# Redesigning a nanobody against a DUF2316 protein

The target was a DUF2316 domain-containing protein from an unclassified Enterococcus.

Target sequence: MSLTPQEMQATRTSFQENITLLNQSFEEIAQALNTSAAYVQAVANLDAVHIEDPWILKNYLEGQLQHSGKKPIPFTALKGDFHQYWFLDSQRIESGKLERSN

Starting nanobody, numbered sequentially along the chain: QVQLQESGGGLVQAGGSLRLSCAASGSTISTYFMGWYRQAPGKQRELVAVIYKGRAFYADSVKGRFTISRDNAKNTVYLQMDSLRPEDTAVYYCNADLGLYLYDDYWGQGTQVTVSS

Here is the predicted structure of the unmutated complex.
């Protein structure tokens, strides 16, 4: 279930690279995902409250990059169809929105 | 630091039942992936069952016979083992895994389950 420390760091790097490539501020991303800029930053740093939330951010970044005609920088973790993971709430991921708190 | 203490193992006839308990101390386990693993002599440790919030996963070999549950008030995880078979004979270990994004897991010392034919 757990990512290795190397996988975690690679995932943080991939988030940073994709956010930079998209050229949106954390505030802009937060507005799109119905949350705070601080929480977007926490999710990108793998400090999310919900295990689903990095998938929500990944999907957002990839979708926005594709609509902008840019190729997303690939993730080495968070791969495959999230519907296939028994521990993930696929309805939460499909909503495309982050929770503000809990 | 989470500390895990298994209990409930023993000798049982094939077709019988046992209930394993894993009492946790040092931290609340409600947000952990809590699991049971087993290791028979000469074999690798294998996953038996895992529970996370209200969802559970079972190895194919135990599906329908074993049930994992938790009691948050007692900070305890259970494995109900029914229709036991000789091939279920192993040392059973409790595991607490903090989650996908924290590389921090804990193991109990194990409890022996022996199923005689």
């Amino acid at each position: 279930m757990s990512l290795t420390p190397q996988e975690m760091q690679a995932t943080r790097t991939s988030f940073q690279e994709n956010i930079t490539l998209l050229n949106q501020s954390f505030e802009e991303i937060a507005q799109a995902l119905n949350t705070s800029a601080a929480y977007v930053q926490a999710v990108a740093n793998l400090d999310a409250v919900h295990i689903e939330d990095p998938w929500i951010l990944k999907n957002y970044l990839e979708g926005q990059l594709q609509h902008s005609g840019k190729k997303p920088i690939p993730f080495t973790a968070l791969k495959g169809d999230f519907h296939q993971y028994w521990f993930l709430d696929s309805q939460r991921i499909e909503s495309g929105k982050l929770e503000r708190s809990n | 630091q989470v500390q895990l203490q298994e209990s409930g193992g023993g000798l049982v006839q094939a077709g019988g039942s046992l209930r394993l308990s894993c009492a946790a101390s040092g931290s609340t386990i409600s947000t952990y992936f809590m699991g049971w693993y087993r290791q028979a002599p000469g074999k690798q440790r294998e996953l038996v069952a895992v529970i996370y919030k209200g969802r559970a996963f079972y190895a194919d070999s135990v599906k329908g016979r074993f049930t994992i549950s938790r009691d948050n008030a007692k900070n305890t995880v259970y494995l109900q083992m029914d229709s036991l078979r000789p091939e279920d004979t192993a040392v059973y270990y409790c595991n607490a895994d903090l989650g996908l994004y924290l590389y921090d897991d804990y193991w109990g010392q194990g409890t022996q389950v022996t199923v005689s034919s």

All structures and binding effects were predicted by computation, and none was measured experimentally.

## 1. Leu100→Pro

The first change was Leu100→Pro in the nanobody's CDR3. The leucine's contacts were unknown because the starting design could not be placed reliably on the target. Predicted affinity rose, and this design became the current lead. Pro100 rested against target Ile51 and shared a main-chain hydrogen bond with target Leu3. Proline restricts backbone rotation, so it may have held the loop in a suitable shape.

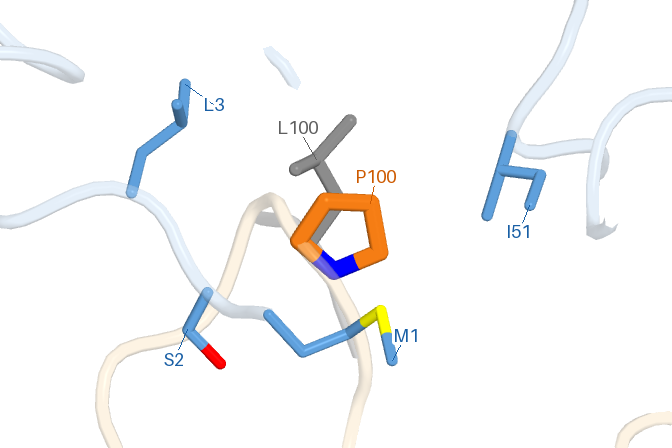
Leu100→Pro, with the old side chain in gray, the new one in orange, and target Met1, Ser2, Leu3 and Ile51 in blue. In every panel, a dashed line is a polar contact in that particular model; the description keeps to bonds found in a majority of the models.

## 2. Gly99→His

Gly99→His added a side chain to a CDR3 residue whose backbone hydrogen-bonded to target Ser2. The design ranked far worse than the current lead. No dependable complex emerged, perhaps because the loop needed glycine's small size or unusual backbone angles.

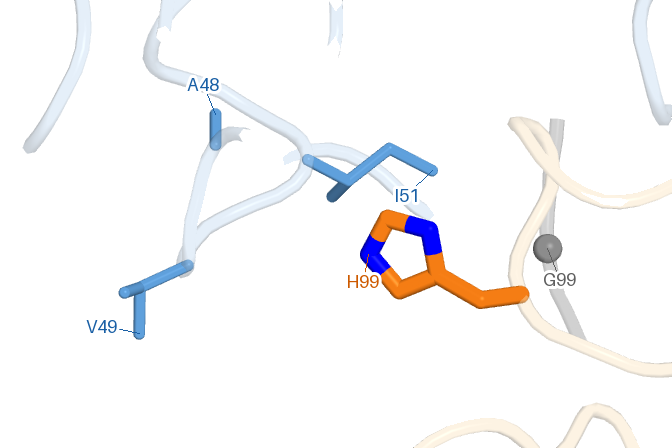
Gly99→His with target Ala48, Val49 and Ile51.

## 3. Tyr52→Asp

In CDR2, Tyr52→Asp replaced a ring that touched target Ile51, Trp86 and Phe87. Computed binding went down sharply, and the nanobody's placement became uncertain. A short, charged side chain was probably a poor partner for these three hydrophobic residues.

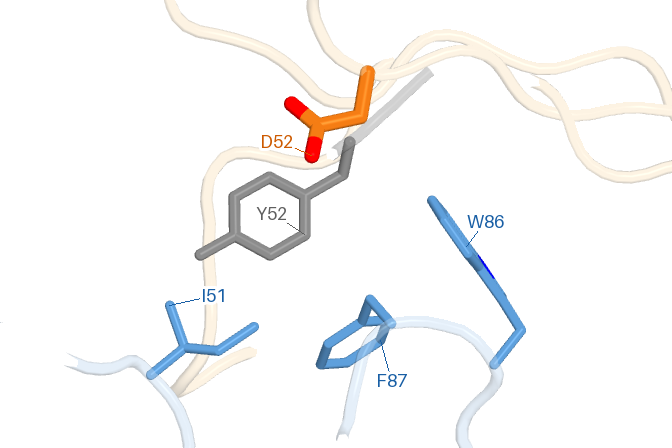
Tyr52→Asp with target Ile51, Trp86 and Phe87.

## 4. Ala56→Thr

Ala56→Thr enlarged a CDR2 residue that only grazed target Trp86. The ranking hardly moved, and alanine stayed. Threonine made equally marginal contact. Nanobody Arg55 lost its hydrogen bonds to the backbone of target Trp86 and Phe87, apparently at little cost.

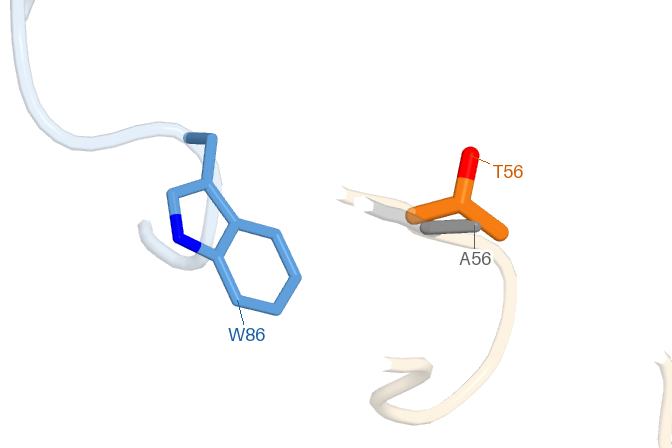
Ala56→Thr beside target Trp86.

## 5. Tyr101→Arg

Tyr101→Arg altered a CDR3 residue that lay against target Leu3, Leu46, Ile51, Pro54 and Leu78 and hydrogen-bonded to the Ile51 backbone. By the model, the design was much less likely to bind. It had no reliable binding position, which suggested that this nonpolar pocket could not accept a flexible, charged side chain in place of the ring.

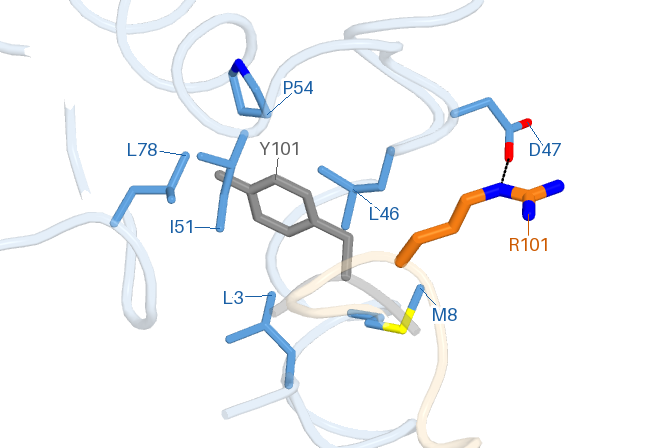
Tyr101→Arg with target residues including Leu3, Leu46, Ile51, Pro54 and Leu78.

## 6. Leu102→Asn

Leu102→Asn put a polar side chain on a CDR3 residue that hydrogen-bonded to target Ser2 through its backbone. The design ranked better and became the current lead. Asn102 made the same bond, so the contacts did not explain the gain. A polar residue may have better suited the loop's shape or exposure to water.

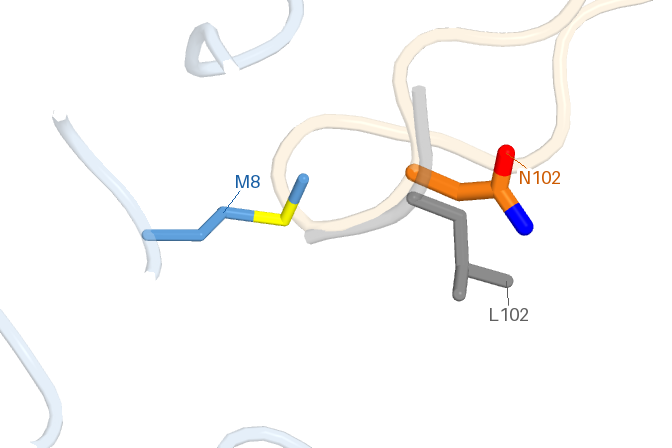
Leu102→Asn beside target Met8.

## 7. Pro100→Phe

Pro100→Phe replaced the proline that touched target Ile51 and bonded to the backbone of target Leu3. Predicted affinity fell steeply. Phe100 kept both interactions and added packing against target Leu3 and Phe87, but nanobody Tyr101 lost contact with target Leu78. The extra contacts probably could not offset a looser loop and a disturbed neighbor.

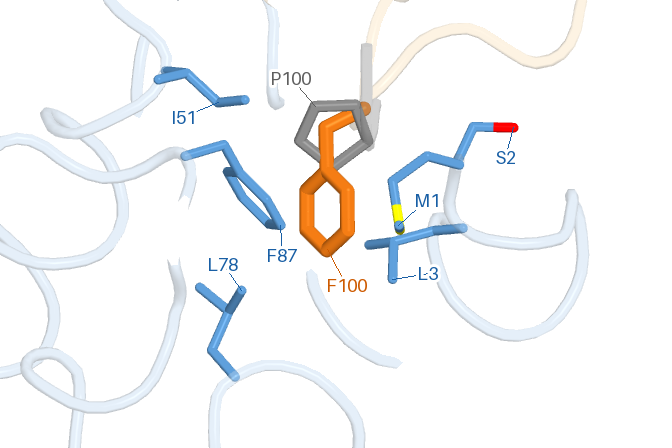
Pro100→Phe with target residues including Leu3, Ile51, Leu78 and Phe87.

## 8. Tyr101→Gln

Tyr101→Gln placed a neutral amide where the ring had met target Leu3, Leu46, Ile51, Pro54 and Leu78. The change was expected to reduce affinity greatly, and no trustworthy complex was found. Because glutamine fared like arginine, the loss of tyrosine's fit was a likelier cause than charge alone.

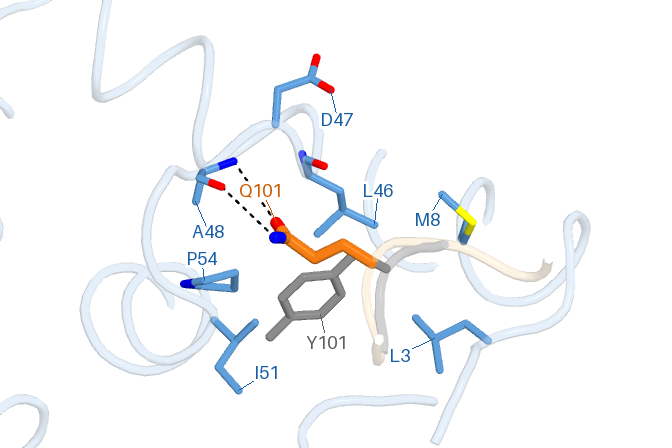
Tyr101→Gln with target residues including Leu3, Leu46, Ile51 and Pro54.

## 9. Asn102→Asp

Asn102→Asp introduced a negative charge at a residue whose main chain bonded to target Ser2. Computed binding was essentially unchanged, so asparagine was retained. The bond persisted, as it had with every side chain tried here, and the position seemed to accept either small polar residue.

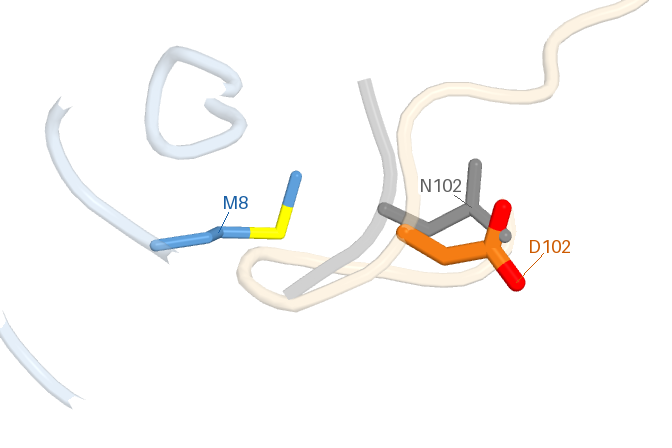
Asn102→Asp beside target Met8.

## 10. Tyr103→Pro

Further along CDR3, Tyr103→Pro removed a ring that leaned on target Pro5. The model judged this design more likely to bind, making it the current lead. Pro103 touched target Met8 instead, and nanobody Asp97 gained contact with target Met1. A second proline may have settled the loop against the target's N-terminal segment.

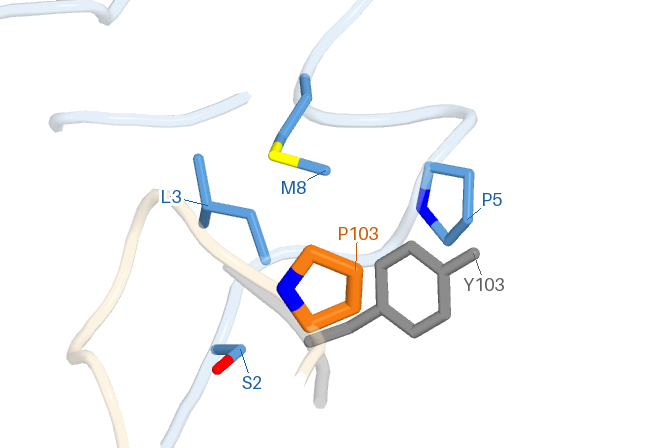
Tyr103→Pro with target Ser2, Leu3, Pro5 and Met8.

## 11. Phe33→Tyr

Phe33→Tyr added a hydroxyl to a CDR1 ring that contacted target Met1, Ile51, Trp86 and Phe87. The design ranked far worse and could not be positioned with confidence. This hydrophobic site probably offered neither room nor a hydrogen-bond partner for the hydroxyl.

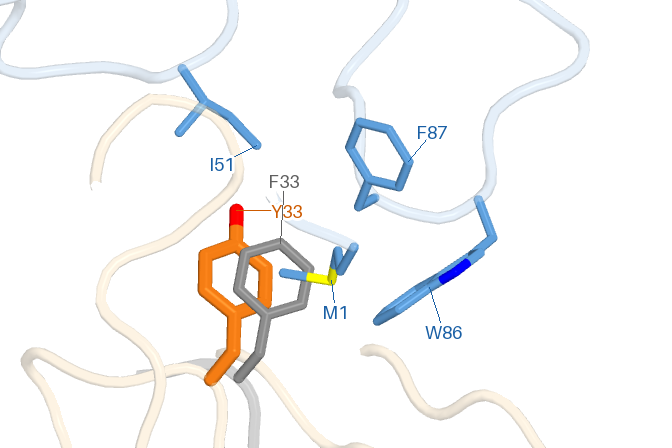
Phe33→Tyr with target Met1, Ile51, Trp86 and Phe87.

## 12. Ala56→Thr

Ala56→Thr was tried again on the current lead, where alanine still only brushed target Trp86. Predicted affinity held steady, and the change was not kept. Threonine again made scant contact, consistent with a position at the edge of the interface.

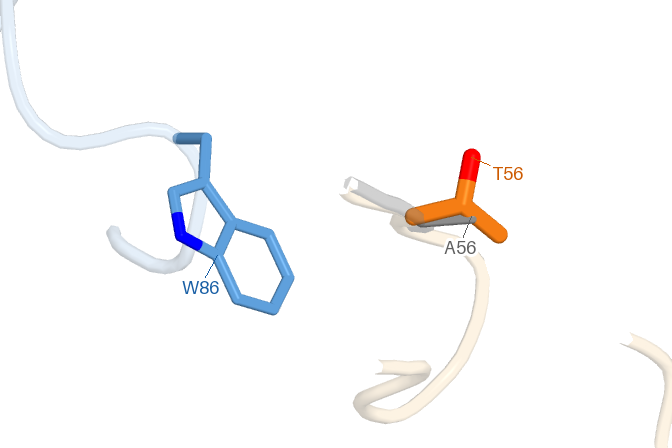
Ala56→Thr shown with target Trp86.

## 13. Ile29→Thr

Ile29→Thr affected a CDR1 residue with no persistent target contact. The design ranked about level with the current lead, which stayed in place. Threonine did not engage the target either, the likely reason that the change mattered so little.

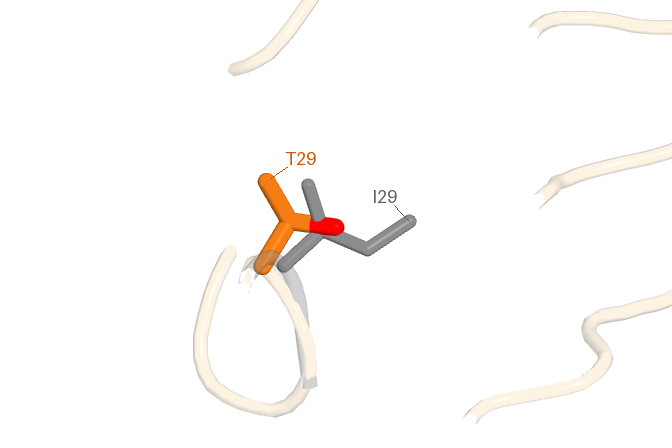
Ile29→Thr, with no target residue near enough to draw.

## 14. Leu98→Gly

Leu98→Gly removed a CDR3 side chain that had no lasting contact with the target. Computed binding went up, and the design became the current lead.

Gly98 made no stable contact either, but interactions shifted elsewhere. Nanobody Arg55 gained a salt bridge with target Glu52, and nanobody Asp97 gained a hydrogen bond to the backbone of target Met1. Target Ser2 now bonded to the nanobody backbone at Pro100 instead of Gly99 and Asn102. Glycine's flexibility may have allowed the loop to reseat.

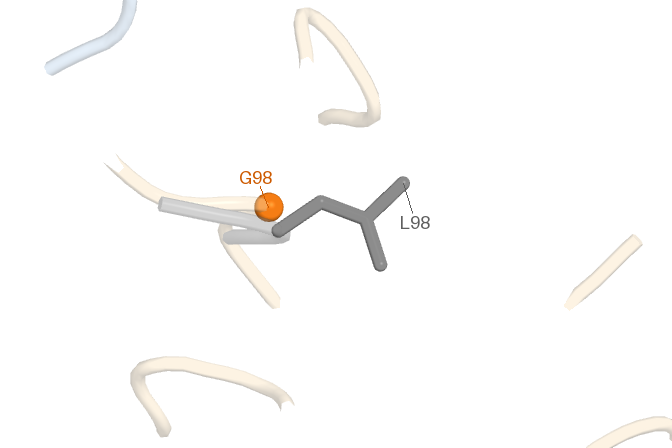
Leu98→Gly, with no target residue close enough to show.

## 15. Pro100→Glu

Pro100→Glu replaced a residue that now hydrogen-bonded to target Ser2 and Leu3 while touching target Ile51. Predicted affinity fell. Glu100 preserved both backbone bonds but lay against target Leu3 rather than Ile51, and nanobody Asp97 lost its bond to target Met1. As with leucine and phenylalanine, the absence of proline's compact, constraining ring was a plausible cause.

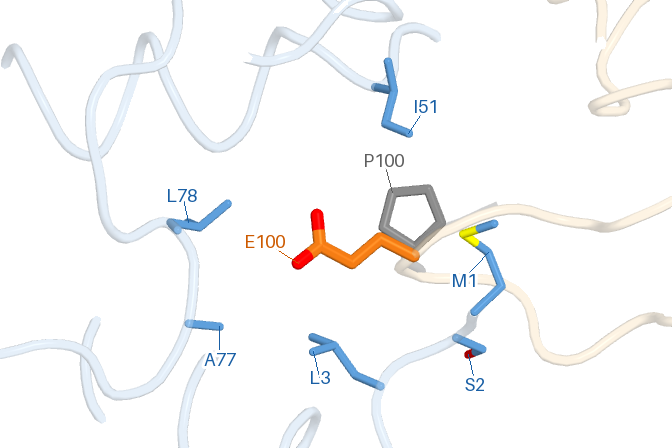
Pro100→Glu with target residues including Met1, Ser2, Leu3 and Ile51.

## 16. Arg55→Phe

Arg55→Phe exchanged a CDR2 arginine that formed a salt bridge with target Glu52, touched target Trp86, Phe87 and Asp89, and hydrogen-bonded to the Phe87 backbone. The design ranked worse. Phe55 kept the packing and also reached target Leu88, while nanobody Gly99 gained a main-chain bond with target Ser2. Both of arginine's polar interactions were gone, however, and their loss probably outweighed these additions.

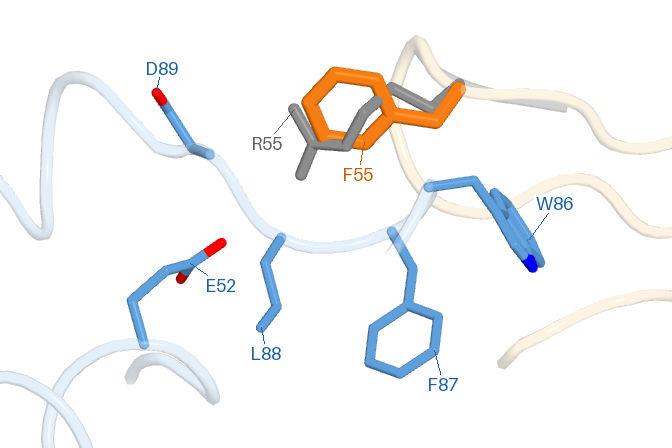
Arg55→Phe with target Glu52, Trp86, Phe87, Leu88 and Asp89.

## 17. Phe33→Trp

Phe33→Trp enlarged the ring that sat among target Met1, Ile51, Trp86 and Phe87. A large drop in predicted affinity followed. Of those partners, tryptophan retained only Trp86 and Phe87, and nanobody Pro100 lost its bond to target Ser2. Together with the tyrosine result, this suggested a site closely fitted to phenylalanine.

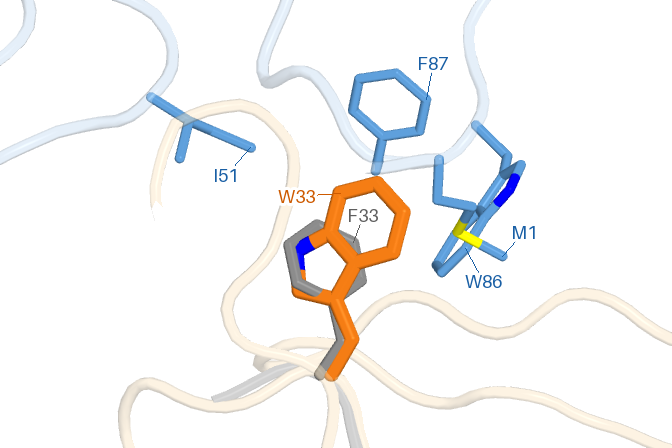
Phe33→Trp with target Met1, Ile51, Trp86 and Phe87.

## 18. Phe57→His

In CDR2, Phe57→His changed a ring that rested on target Trp86. By the model, the design was about as likely to bind as the current lead, and it was not adopted. His57 maintained the contact. Nanobody Arg55 switched its salt bridge from target Glu52 to Asp89 and lost its bond to target Phe87. Nanobody Phe33 lost contact with target Met1, while nanobody Gly99 gained a backbone bond with target Ser2. These shifts may have roughly cancelled.

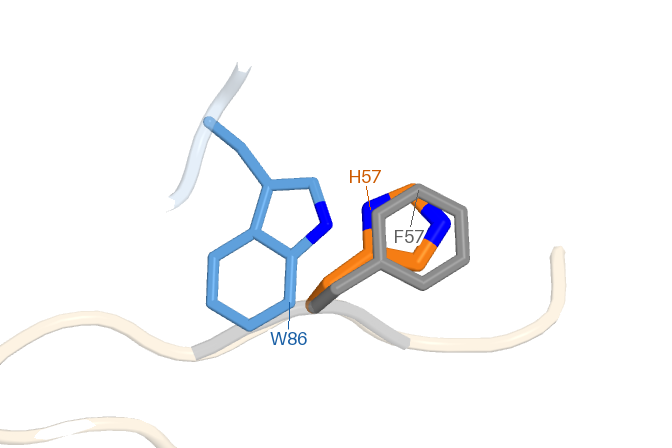
Phe57→His beside target Trp86.

## 19. Asp97→Gly

Asp97→Gly trimmed a CDR3 residue that touched target Met1 and hydrogen-bonded to its backbone. Computed binding stayed about the same, and aspartate remained. Gly97 had no consistent target contact, so those interactions probably contributed little overall.

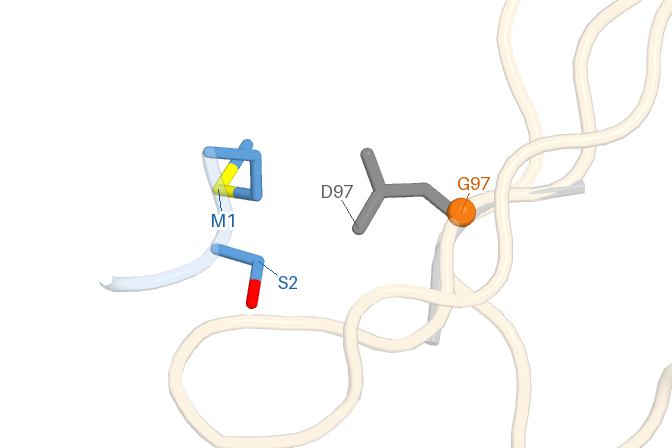
Asp97→Gly with target Met1 and Ser2.

## The final design and what the target favors

Design 14 was the best overall, carrying Leu98→Gly + Leu100→Pro + Leu102→Asn + Tyr103→Pro, all in CDR3. It ranked far better than the starting nanobody, and its interface was predicted with confidence.

Final sequence: QVQLQESGGGLVQAGGSLRLSCAASGSTISTYFMGWYRQAPGKQRELVAVIYKGRAFYADSVKGRFTISRDNAKNTVYLQMDSLRPEDTAVYYCNADGGPYNPDDYWGQGTQVTVSS

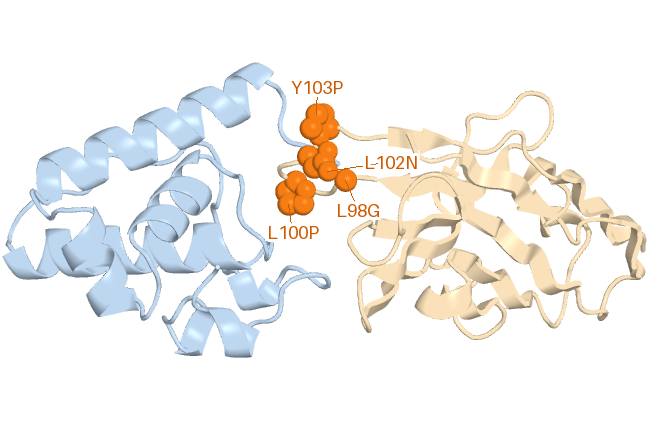
The final complex, with the target in pale blue, the nanobody in pale orange, and side chains that differ from the start as orange spheres.

The predictions favored a binder that covered the target's hydrophobic surface with well-fitted aromatic rings. Nanobody Tyr101 occupied the pocket formed by target Leu3, Leu46, Ile51, Pro54 and Leu78. Nanobody Phe33 and Tyr52 both spanned target Ile51 and Trp86, and nanobody Val50 and Phe57 also met that tryptophan. At nanobody position 55, near the target's acidic Glu52 and Asp89, positively charged arginine was preferred to phenylalanine.

In CDR3, the favored residues were glycine at 98 and 99, proline at 100 and 103, and asparagine or aspartate at 102. They probably shaped the loop so that its backbone could bond to target Ser2 and Leu3. The changes tried at nanobody positions 29, 56, 57 and 97 made little difference.

The predictions argued against exchanging the nanobody's Tyr52 or Tyr101 for nonaromatic polar residues, enlarging its Phe33 or Gly99, or giving up its Pro100. Added contacts alone were a poor guide, since phenylalanine at either 55 or 100 reached new target residues yet lowered predicted affinity.